The starting design was a nanobody modelled against the antiterminator LoaP from Lachnospiraceae. It sat across two neighbouring surfaces, with its CDR2 loop on a helix and its CDR3 loop along a strand. No binding was measured, and every structure and outcome here is a model's prediction.

The target: MWYVMQVVSGQENRTVLLIEKMVSKEIVESCFIPMRRLRKKYQGVWHEVREKLFPGYVFMITDHPQSLYEELKGIPALTKILGRWGEYFTPLSETDVQMIKKLKNKTLDSGISEVEISQIAVEEGEQIKILSGPLKNFKGQIRKINLHKRIAEVEMEFMGSKSVVYLGIEMVDKE

The starting nanobody: EVQLVESGGGVVQPGGSLRLSCVASRIILDGDAMAWYRQTPGNQRDWLATIVDEDLAAYADSVKGRFTVSRDNAKNTVYLQMNSLRPEDTALYYCRDEYILYWGQGTLVTVSS

Folding the sequences together gives this model.
């Protein structure tokens, strides 16, 4: 089962590492932070960067949610990070789990979960073709492609709220 | 400008030690996670260690117990202390901010008798 936990913003990496270090895999199967790759421009130069998709949230997969909760309460270093325990440990619906899976998250060697940049092409007649990447799973939910900013605006529903999520794109020359 | 400079590589005998340094511009050190990787010719870069803040680290099994990552945020510097070096540790070593996905030139470590 998948769960989401709210943490103090900026403490997501520390939370994941503490859980990986101090909680057995028998209690927590996976602990991760959904990330996205983007290209951003700093001082006229494009850089590939990684950003948190859901700042302030850590995701967990466990079949033992009560045991996990009790283990987390026993870790003093997490007390200030997690805020109010009872308000921040929430099961995800099957709809939410399926939405996260459609993002095609890729687990890296460091344990980070990452949404890849989608590859697109502009065809004759200015039609956008999605060549690869997670954007292929969201075609009917794409609100806007901004080639200048190298992002796609995708409408998603997550935890009962509709929002617009920006995903990274890269245009590939056809020739 | 993005700038990462790895240093401290060299030639060392098996069982020896080296300390690598990585100096990054303050613009790069935006996040709280820095990592070390290594690469042999023809292969992908392998993750070795990640440090969060100055006190929380994780390691790949291949280096656990032999390598120690540390950082000095005041100097924008990350260190990798490598002990009990083996010939299979021979590689080009890189540091990286896990939010600014930029690769520098790396620093070469050669372990040979």
């Amino acid at each position: 089962m998948w769960y989401v936990m709210q943490v103090v913003s900026g403490q997501e990496n520390r939370t994941v590492l503490l859980i990986e270090k101090m909680v057995s895999k028998e209690i927590v199967e996976s602990c991760f932070i959904p990330m996205r790759r983007l290209r951003k421009k700093y001082q006229g130069v494009w850089h590939e960067v990684r950003e948190k998709l859901f700042p302030g949230y850590v995701f967990m997969i466990t079949d033992h949610p009560q045991s996990l909760y009790e283990e987390l309460k026993g870790i003093p270093a997490l007390t200030k990070i997690l805020g109010r325990w009872g308000e921040y440990f929430t099961p995800l619906s099957e709809t939410d789990v399926q939405m996260i899976k459609k993002l095609k998250n890729k687990t890296l060697d460091s344990g980070i979960s990452e949404v890849e940049i989608s590859q697109i092409a502009v065809e004759e007649g200015e039609q956008i073709k999605i060549l690869s990447g997670p954007l292929k799973n969201f075609k009917g939910q794409i609100r806007k492609i901004n080639l200048h900013k190298r992002i796609a605006e995708v409408e998603m529903e997550f935890m009962g709220s509709k929002s617009v999520v920006y995903l990274g794109i890269e245009m590939v020359d056809k020739e | 400008e993005v700038q990462l400079v790895e240093s401290g590589g060299g030639v060392v005998q098996p069982g020896g030690s080296l300390r690598l340094s990585c100096v990054a511009s303050r613009i790069i050190l935006d996040g709280d996670a820095m990592a070390w990787y290594r690469q042999t010719p023809g292969n992908q870069r392998d993750w070795l260690a990640t440090i969060v803040d100055e006190d929380l680290a994780a390691y790949a099994d291949s280096v656990k117990g032999r390598f120690t990552v540390s950082r000095d945020n005041a100097k924008n510097t990350v260190y990798l202390q490598m002990n009990s070096l083996r010939p299979e540790d021979t590689a080009l070593y890189y540091c990286r901010d896990e939010y600014i996905l930029y690769w520098g030139q790396g620093t070469l470590v050669t372990v040979s008798s």

Residues are numbered sequentially along each chain, not by an antibody scheme. On LoaP's helix, CDR2 covered Asn13, Arg14, Leu17 and Leu18, while CDR3 made backbone hydrogen bonds to the target's strand at Glu48 and Arg50. Each trial changed the nanobody and was compared with the baseline, the best design up to that point.

Trial 1 was Tyr99Ile, in CDR3. The tyrosine had hydrogen-bonded to LoaP's Asn13, rested against Met35 and Lys52, and paired its backbone with Arg50. The model judged the variant far less likely to bind and could not place it reliably. Isoleucine has neither the broad ring nor the hydroxyl, and either loss may have unsettled the loop.

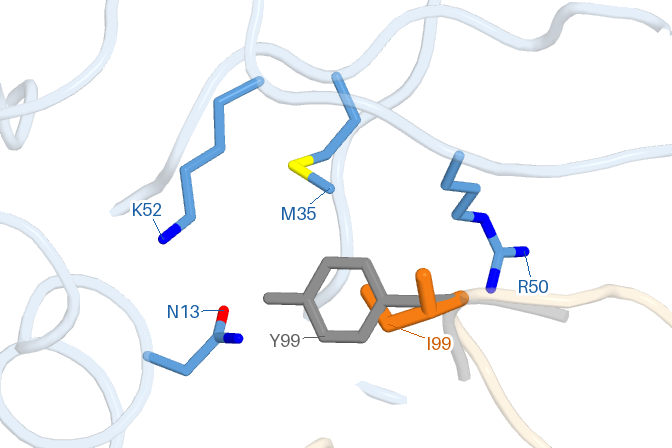
Tyr99Ile beside LoaP's Asn13, Met35, Arg50 and Lys52, with the old side chain gray, the new one orange and target residues blue. The close-ups each come from a single predicted structure, whose polar contacts are dashed; the description keeps to bonds found in a majority of the models.

Trial 2, Leu101Glu, replaced a CDR3 leucine that lay against the target's Arg37, Glu48, Val49 and Arg50 and shared a backbone hydrogen bond with Glu48. Binding became much less likely by the model, and no dependable pose emerged. The nearby arginines might seem to invite an acid, but glutamate probably gave up nonpolar packing while bringing its charge close to Glu48.

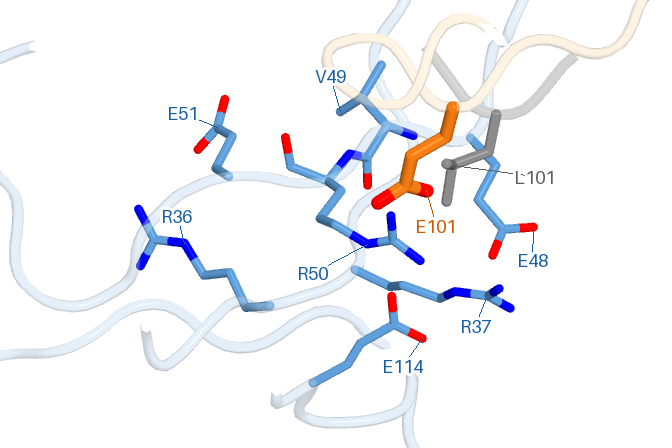
Leu101Glu overlaid on the earlier pose, near the target's Arg37, Glu48, Val49 and Arg50.

In trial 3, Met34Ser changed a CDR1 residue that had no consistent contact with LoaP. This design was predicted to be more likely to bind and became the baseline. Serine made no lasting contact either, so the interface did not explain the gain. This position usually points into a nanobody's core, and a smaller residue may have altered how the loops sat.

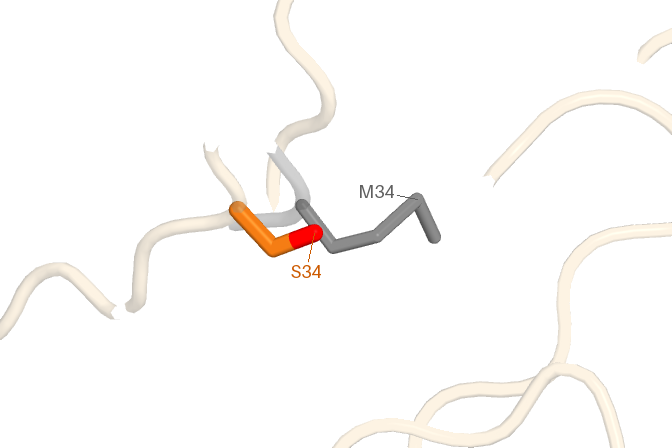
Met34Ser, with no target residue close enough to be drawn.

Trial 4 made the change Tyr102Trp at the end of CDR3, where the tyrosine had hydrogen-bonded to the backbone of LoaP's Glu48. By the model, the variant was less likely to bind. Tryptophan leaned on the target's His47 and Glu48 without that bond, which suggests the added surface was a poor exchange for a polar contact.

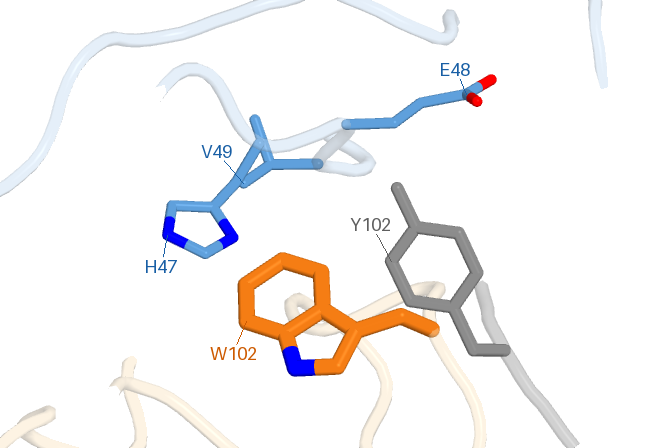
Tyr102Trp next to the target's His47, Glu48 and Val49.

Trial 5 combined Val52Tyr in CDR2 with Arg96Leu in CDR3. The valine had nestled against LoaP's Asn13, Arg14 and Leu17, while the arginine sat near the like charge of its Arg50. The predicted chance of binding fell sharply. Tyr52 touched only Asn13 and Leu17, Leu96 made no regular contact, and the pose shifted. The nanobody's Glu98 gained a salt bridge to the target's Arg50, but its Asp53 lost one to Arg14, and other CDR2 contacts with Leu18 and Lys21 disappeared. The bulky ring may have displaced CDR2, though neither change was tested alone.

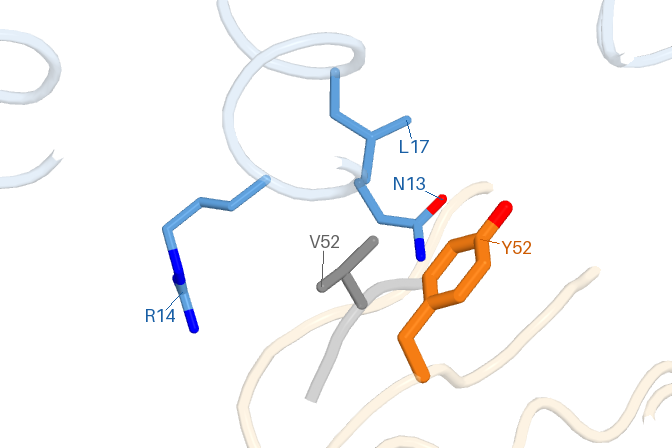
Val52Tyr against the target's Asn13, Arg14 and Leu17.

Trial 6, Leu101Val, shortened the side chain lying on LoaP's Arg37, Glu48, Val49 and Arg50. The model found this design far more likely to bind, and it became the baseline, with Ser34 retained. Valine touched the same residues, while the nanobody's Gly31 gained a backbone hydrogen bond to the target's Asn13 and Tyr99 reached its Glu51. Valine is compact and favors an extended backbone, so it plausibly let CDR3 settle more neatly along the strand.

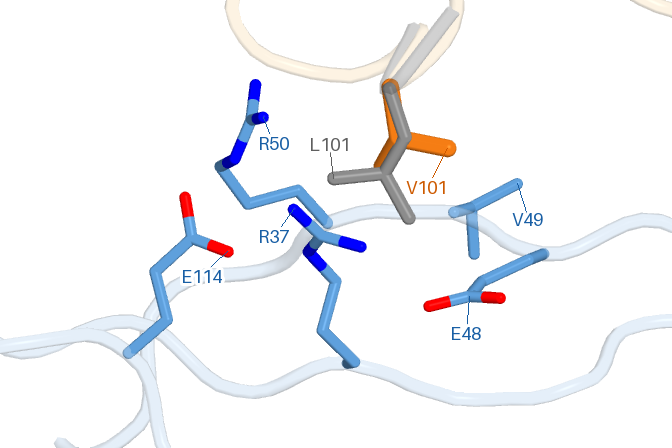
Leu101Val among the target's Arg37, Glu48, Val49, Arg50 and Glu114.

Trial 7 put a ring on that same patch of the target with Val101Tyr. Binding was predicted to be less likely. Tyrosine kept the valine's partners and added hydrogen bonds to LoaP's Glu114 and, through the backbone, Glu48. However, the nanobody's Tyr99 lost touch with Glu51, and Tyr102 lost its bond to Glu48. Accommodating the ring seemingly cost its neighbours more than the new bonds repaid.

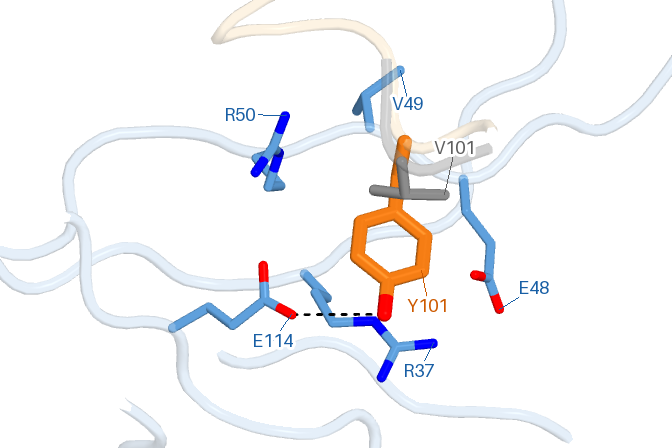
Val101Tyr with the target's Arg37, Glu48, Val49, Arg50 and Glu114.

Trial 8 was Ala57Thr, at a CDR2 residue whose backbone hydrogen-bonded to LoaP's Lys21. The modelled likelihood of binding stayed about the same, and the baseline stood. Threonine kept the bond, as one might expect of a contact that needs no side chain. Elsewhere, the nanobody's Glu1 gained a salt bridge to the target's Arg39, while Gly31, Asp97 and Tyr102 lost hydrogen bonds.

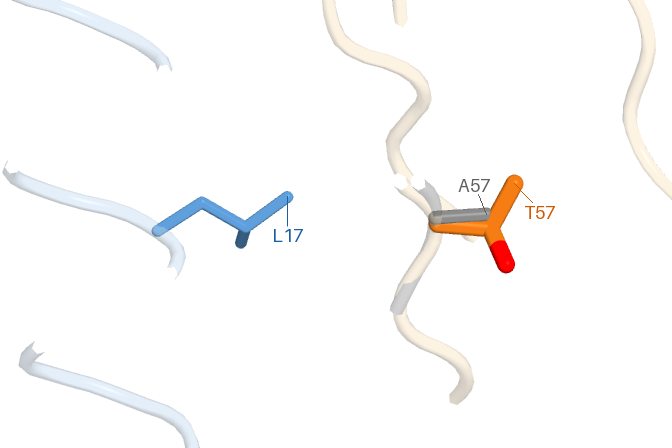
Ala57Thr near the target's Leu17.

Trial 9 paired Asp32Gly in CDR1 with Glu98Asp in CDR3. The aspartate had only grazed LoaP's Asn13, whereas the glutamate hydrogen-bonded to Asn13, touched Met35, formed a salt bridge with Lys52 and bonded through its backbone to Arg50. The model saw little difference, so neither change was kept. Gly32 still brushed Asn13, and the shorter Asp98 held its hydrogen bonds but no longer reached Met35 or Lys52. Those contacts appeared dispensable, unless the glycine compensated.

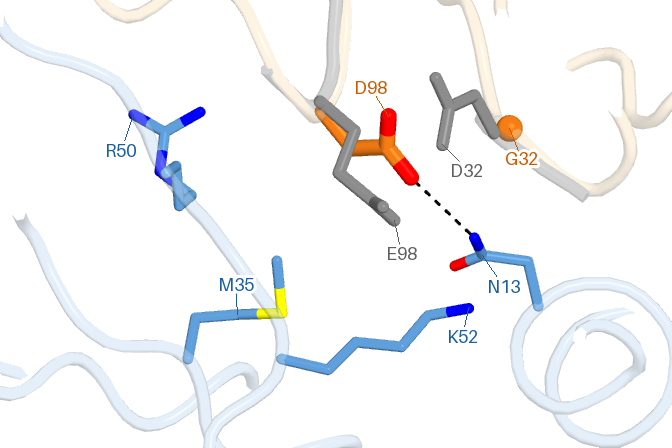
Glu98Asp and Asp32Gly with the target's Asn13, Met35, Arg50 and Lys52.

In trial 10, Glu98Gln removed the charge from that same glutamate, the partner of LoaP's Lys52, while preserving its length. The variant was about as likely to bind as the baseline, by the model, and was set aside. Glutamine kept every contact except the salt bridge. That bridge probably contributed little, as is common for charge pairs exposed to water.

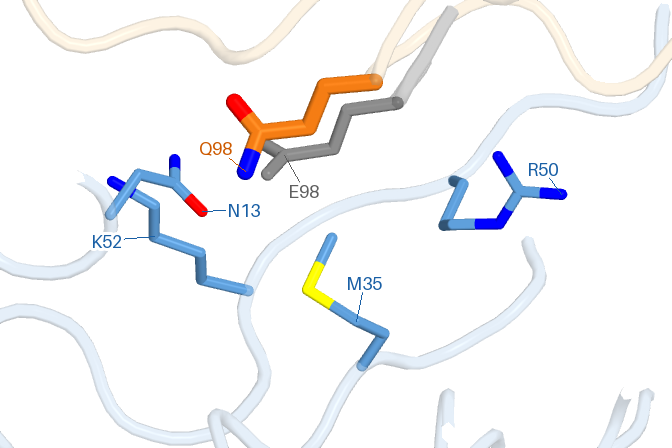
Glu98Gln beside the target's Asn13, Met35, Arg50 and Lys52.

Trial 11, Val101Ala, trimmed the side chain resting on LoaP's Arg37, Glu48, Val49 and Arg50 to a methyl group. The model rated it less likely to bind. Alanine no longer reached Arg37, and although the nanobody gained backbone bonds to the strand, its Ala58 and Tyr99 lost contact with the target's Lys21 and Glu51. With leucine and tyrosine apparently too large, alanine looked too small.

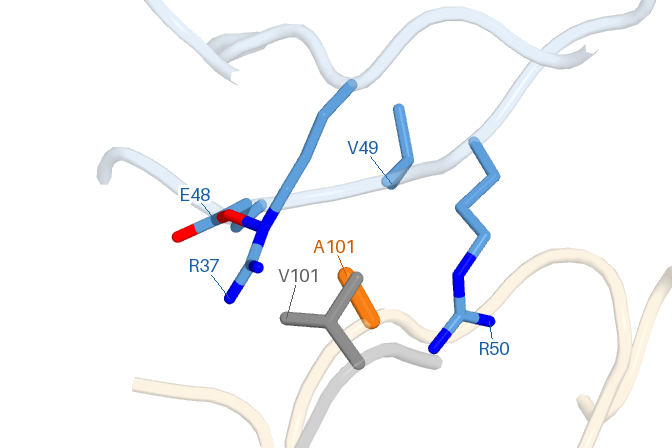
Val101Ala facing the target's Arg37, Glu48, Val49 and Arg50.

Trial 12 was Tyr99Leu. In the current baseline, the tyrosine lay against LoaP's Val49 and Glu51 and still paired its backbone with Arg50. Predicted binding became far less likely. Leucine merely skimmed the target's Glu48, Val49 and Arg50, and the backbone pairing was gone. Since isoleucine had also fared badly, a nonpolar side chain alone seemed insufficient, and tyrosine's ring or hydroxyl may have held this stretch in place.

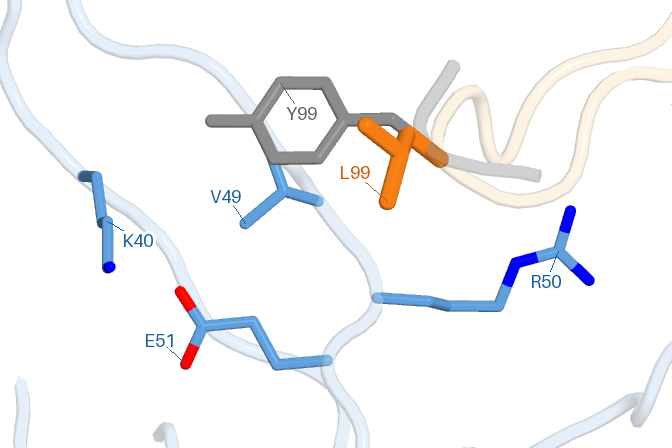
Tyr99Leu near the target's Lys40, Val49, Arg50 and Glu51.

Trial 13 introduced Leu56Trp and Ala58Phe together in CDR2. The leucine had covered LoaP's Arg14, Leu17 and Leu18, and the alanine had touched Leu17 and Lys21. The pair left the design much less likely to bind, according to the model, which found no convincing placement for it. The large rings probably crowded the helix, but their separate effects could not be told apart.

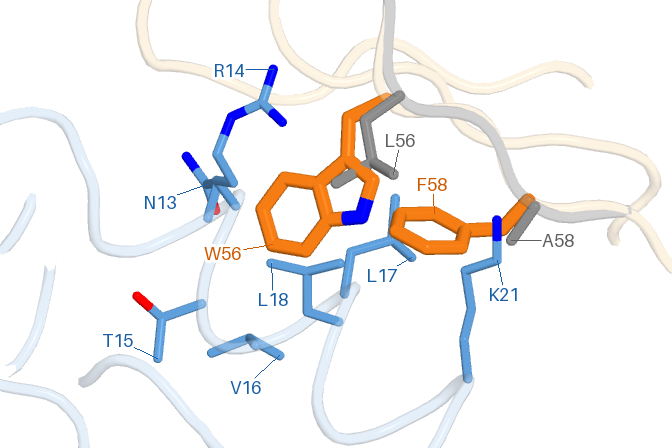
Leu56Trp and Ala58Phe overlaid on the earlier pose, by target residues including Arg14, Leu17, Leu18 and Lys21.

Trial 14 made a single change, Leu56Phe, to the same leucine over the target's Arg14, Leu17 and Leu18. The modelled prospect of binding dropped steeply. Phenylalanine kept those partners and even reached Lys21, so the contacts alone did not account for the loss. A flat, rigid ring may fit this helical surface less well than leucine's branched tip.

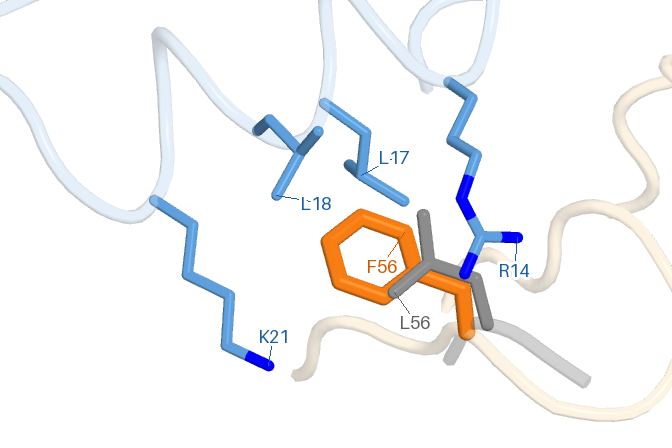
Leu56Phe against the target's Arg14, Leu17, Leu18 and Lys21.

Trial 15 brought Asp30Phe and Ala33Arg into CDR1. The aspartate had no persistent target contact, and the alanine touched LoaP's Asn13. Together they made binding more likely by the model, and both entered the baseline. Phe30 still made no regular contact, and Arg33 stayed against Asn13. The nanobody's Glu1 gained a salt bridge to the target's Arg39 and a hydrogen bond to Glu48, while Gly31 and Tyr102 lost hydrogen bonds. Similar shifts had brought no benefit in trial 8, so the cause was unclear, and neither change could be credited alone.

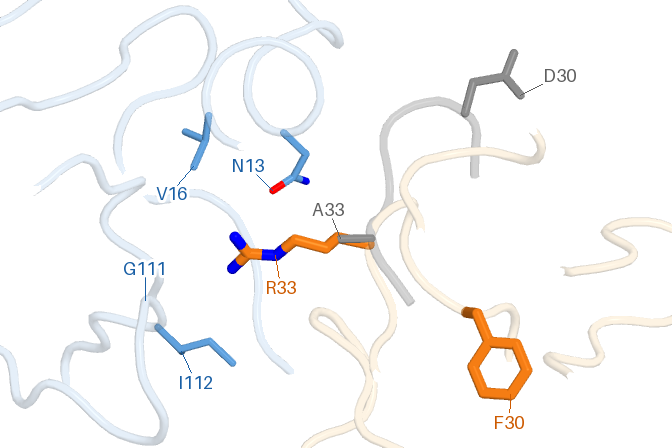
Ala33Arg and Asp30Phe with the target's Asn13, Val16, Gly111 and Ile112.

Trial 16, Ile28Val, shortened a CDR1 residue that rested on LoaP's Tyr42 and His47. The predicted likelihood of binding was essentially unchanged, and isoleucine stayed. Valine kept Tyr42 but lost His47, suggesting that the latter contact mattered little.

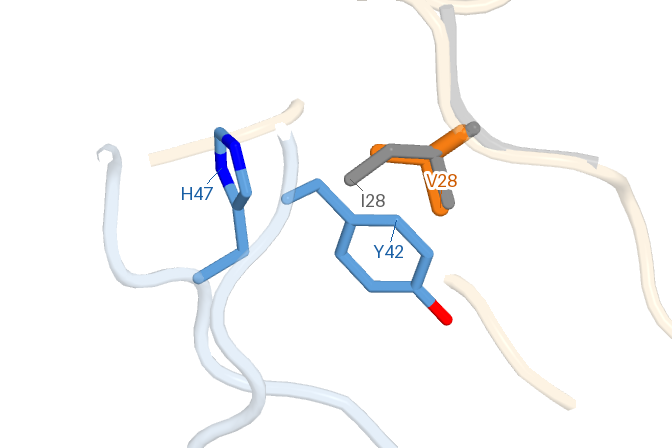
Ile28Val beside the target's Tyr42 and His47.

Trial 17 was Asp55Tyr, replacing a CDR2 salt bridge partner of LoaP's Arg14. By the model, the variant was hardly more or less likely to bind, and the baseline held. Tyrosine scarcely touched the arginine. The nanobody's Asp53 also paired with Arg14, which may have made Asp55 redundant.

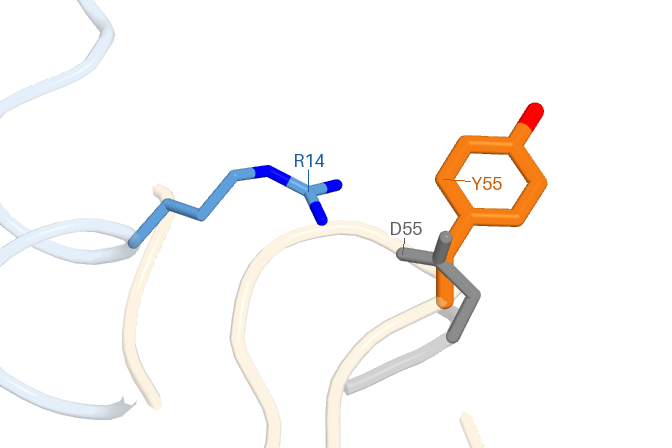
Asp55Tyr next to the target's Arg14.

The best design overall came from trial 15 and carried Asp30Phe, Ala33Arg, Met34Ser and Leu101Val. The model considered it far more likely to bind than the starting nanobody and was confident about its interface.

Its sequence: EVQLVESGGGVVQPGGSLRLSCVASRIILFGDRSAWYRQTPGNQRDWLATIVDEDLAAYADSVKGRFTVSRDNAKNTVYLQMNSLRPEDTALYYCRDEYIVYWGQGTLVTVSS

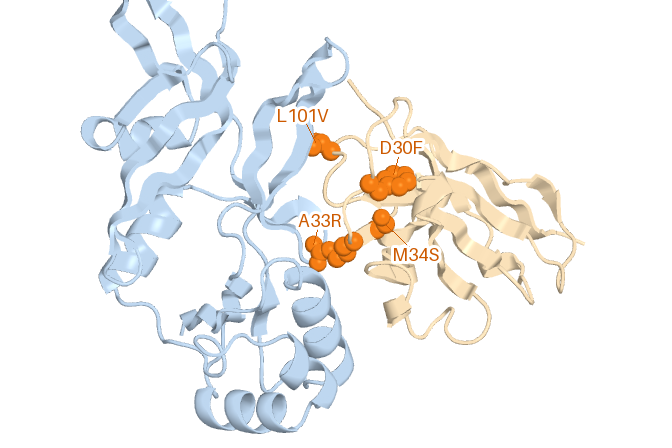
The final complex, with LoaP pale blue, the nanobody pale orange and side chains that differ from the start as orange spheres.

For this target, the predictions favored a close fit on both surfaces. Along LoaP's strand from Glu48 to Glu51, that meant CDR3 backbone bonds to Arg50, tyrosine at nanobody position 99, and a compact, nonpolar valine at 101. Tyrosine also suited position 102 better than tryptophan. On the helix, they favored modest nonpolar side chains around the target's Leu17, namely the nanobody's Val52, Leu56 and Ala58, with its Asp53 paired to Arg14. Nanobody positions 28, 55, 57 and 98 tolerated the replacements tried, and individual salt bridges at 55 and 98 appeared optional. Ser34 and the pairing of Phe30 with Arg33 were favored without a clear explanation from contacts.

The predictions argued against aromatic bulk where CDR2 met the helix, leucine or isoleucine at 99, and an acid, a ring or too small a side chain at 101. Extra contacts did not by themselves make predicted binding more likely.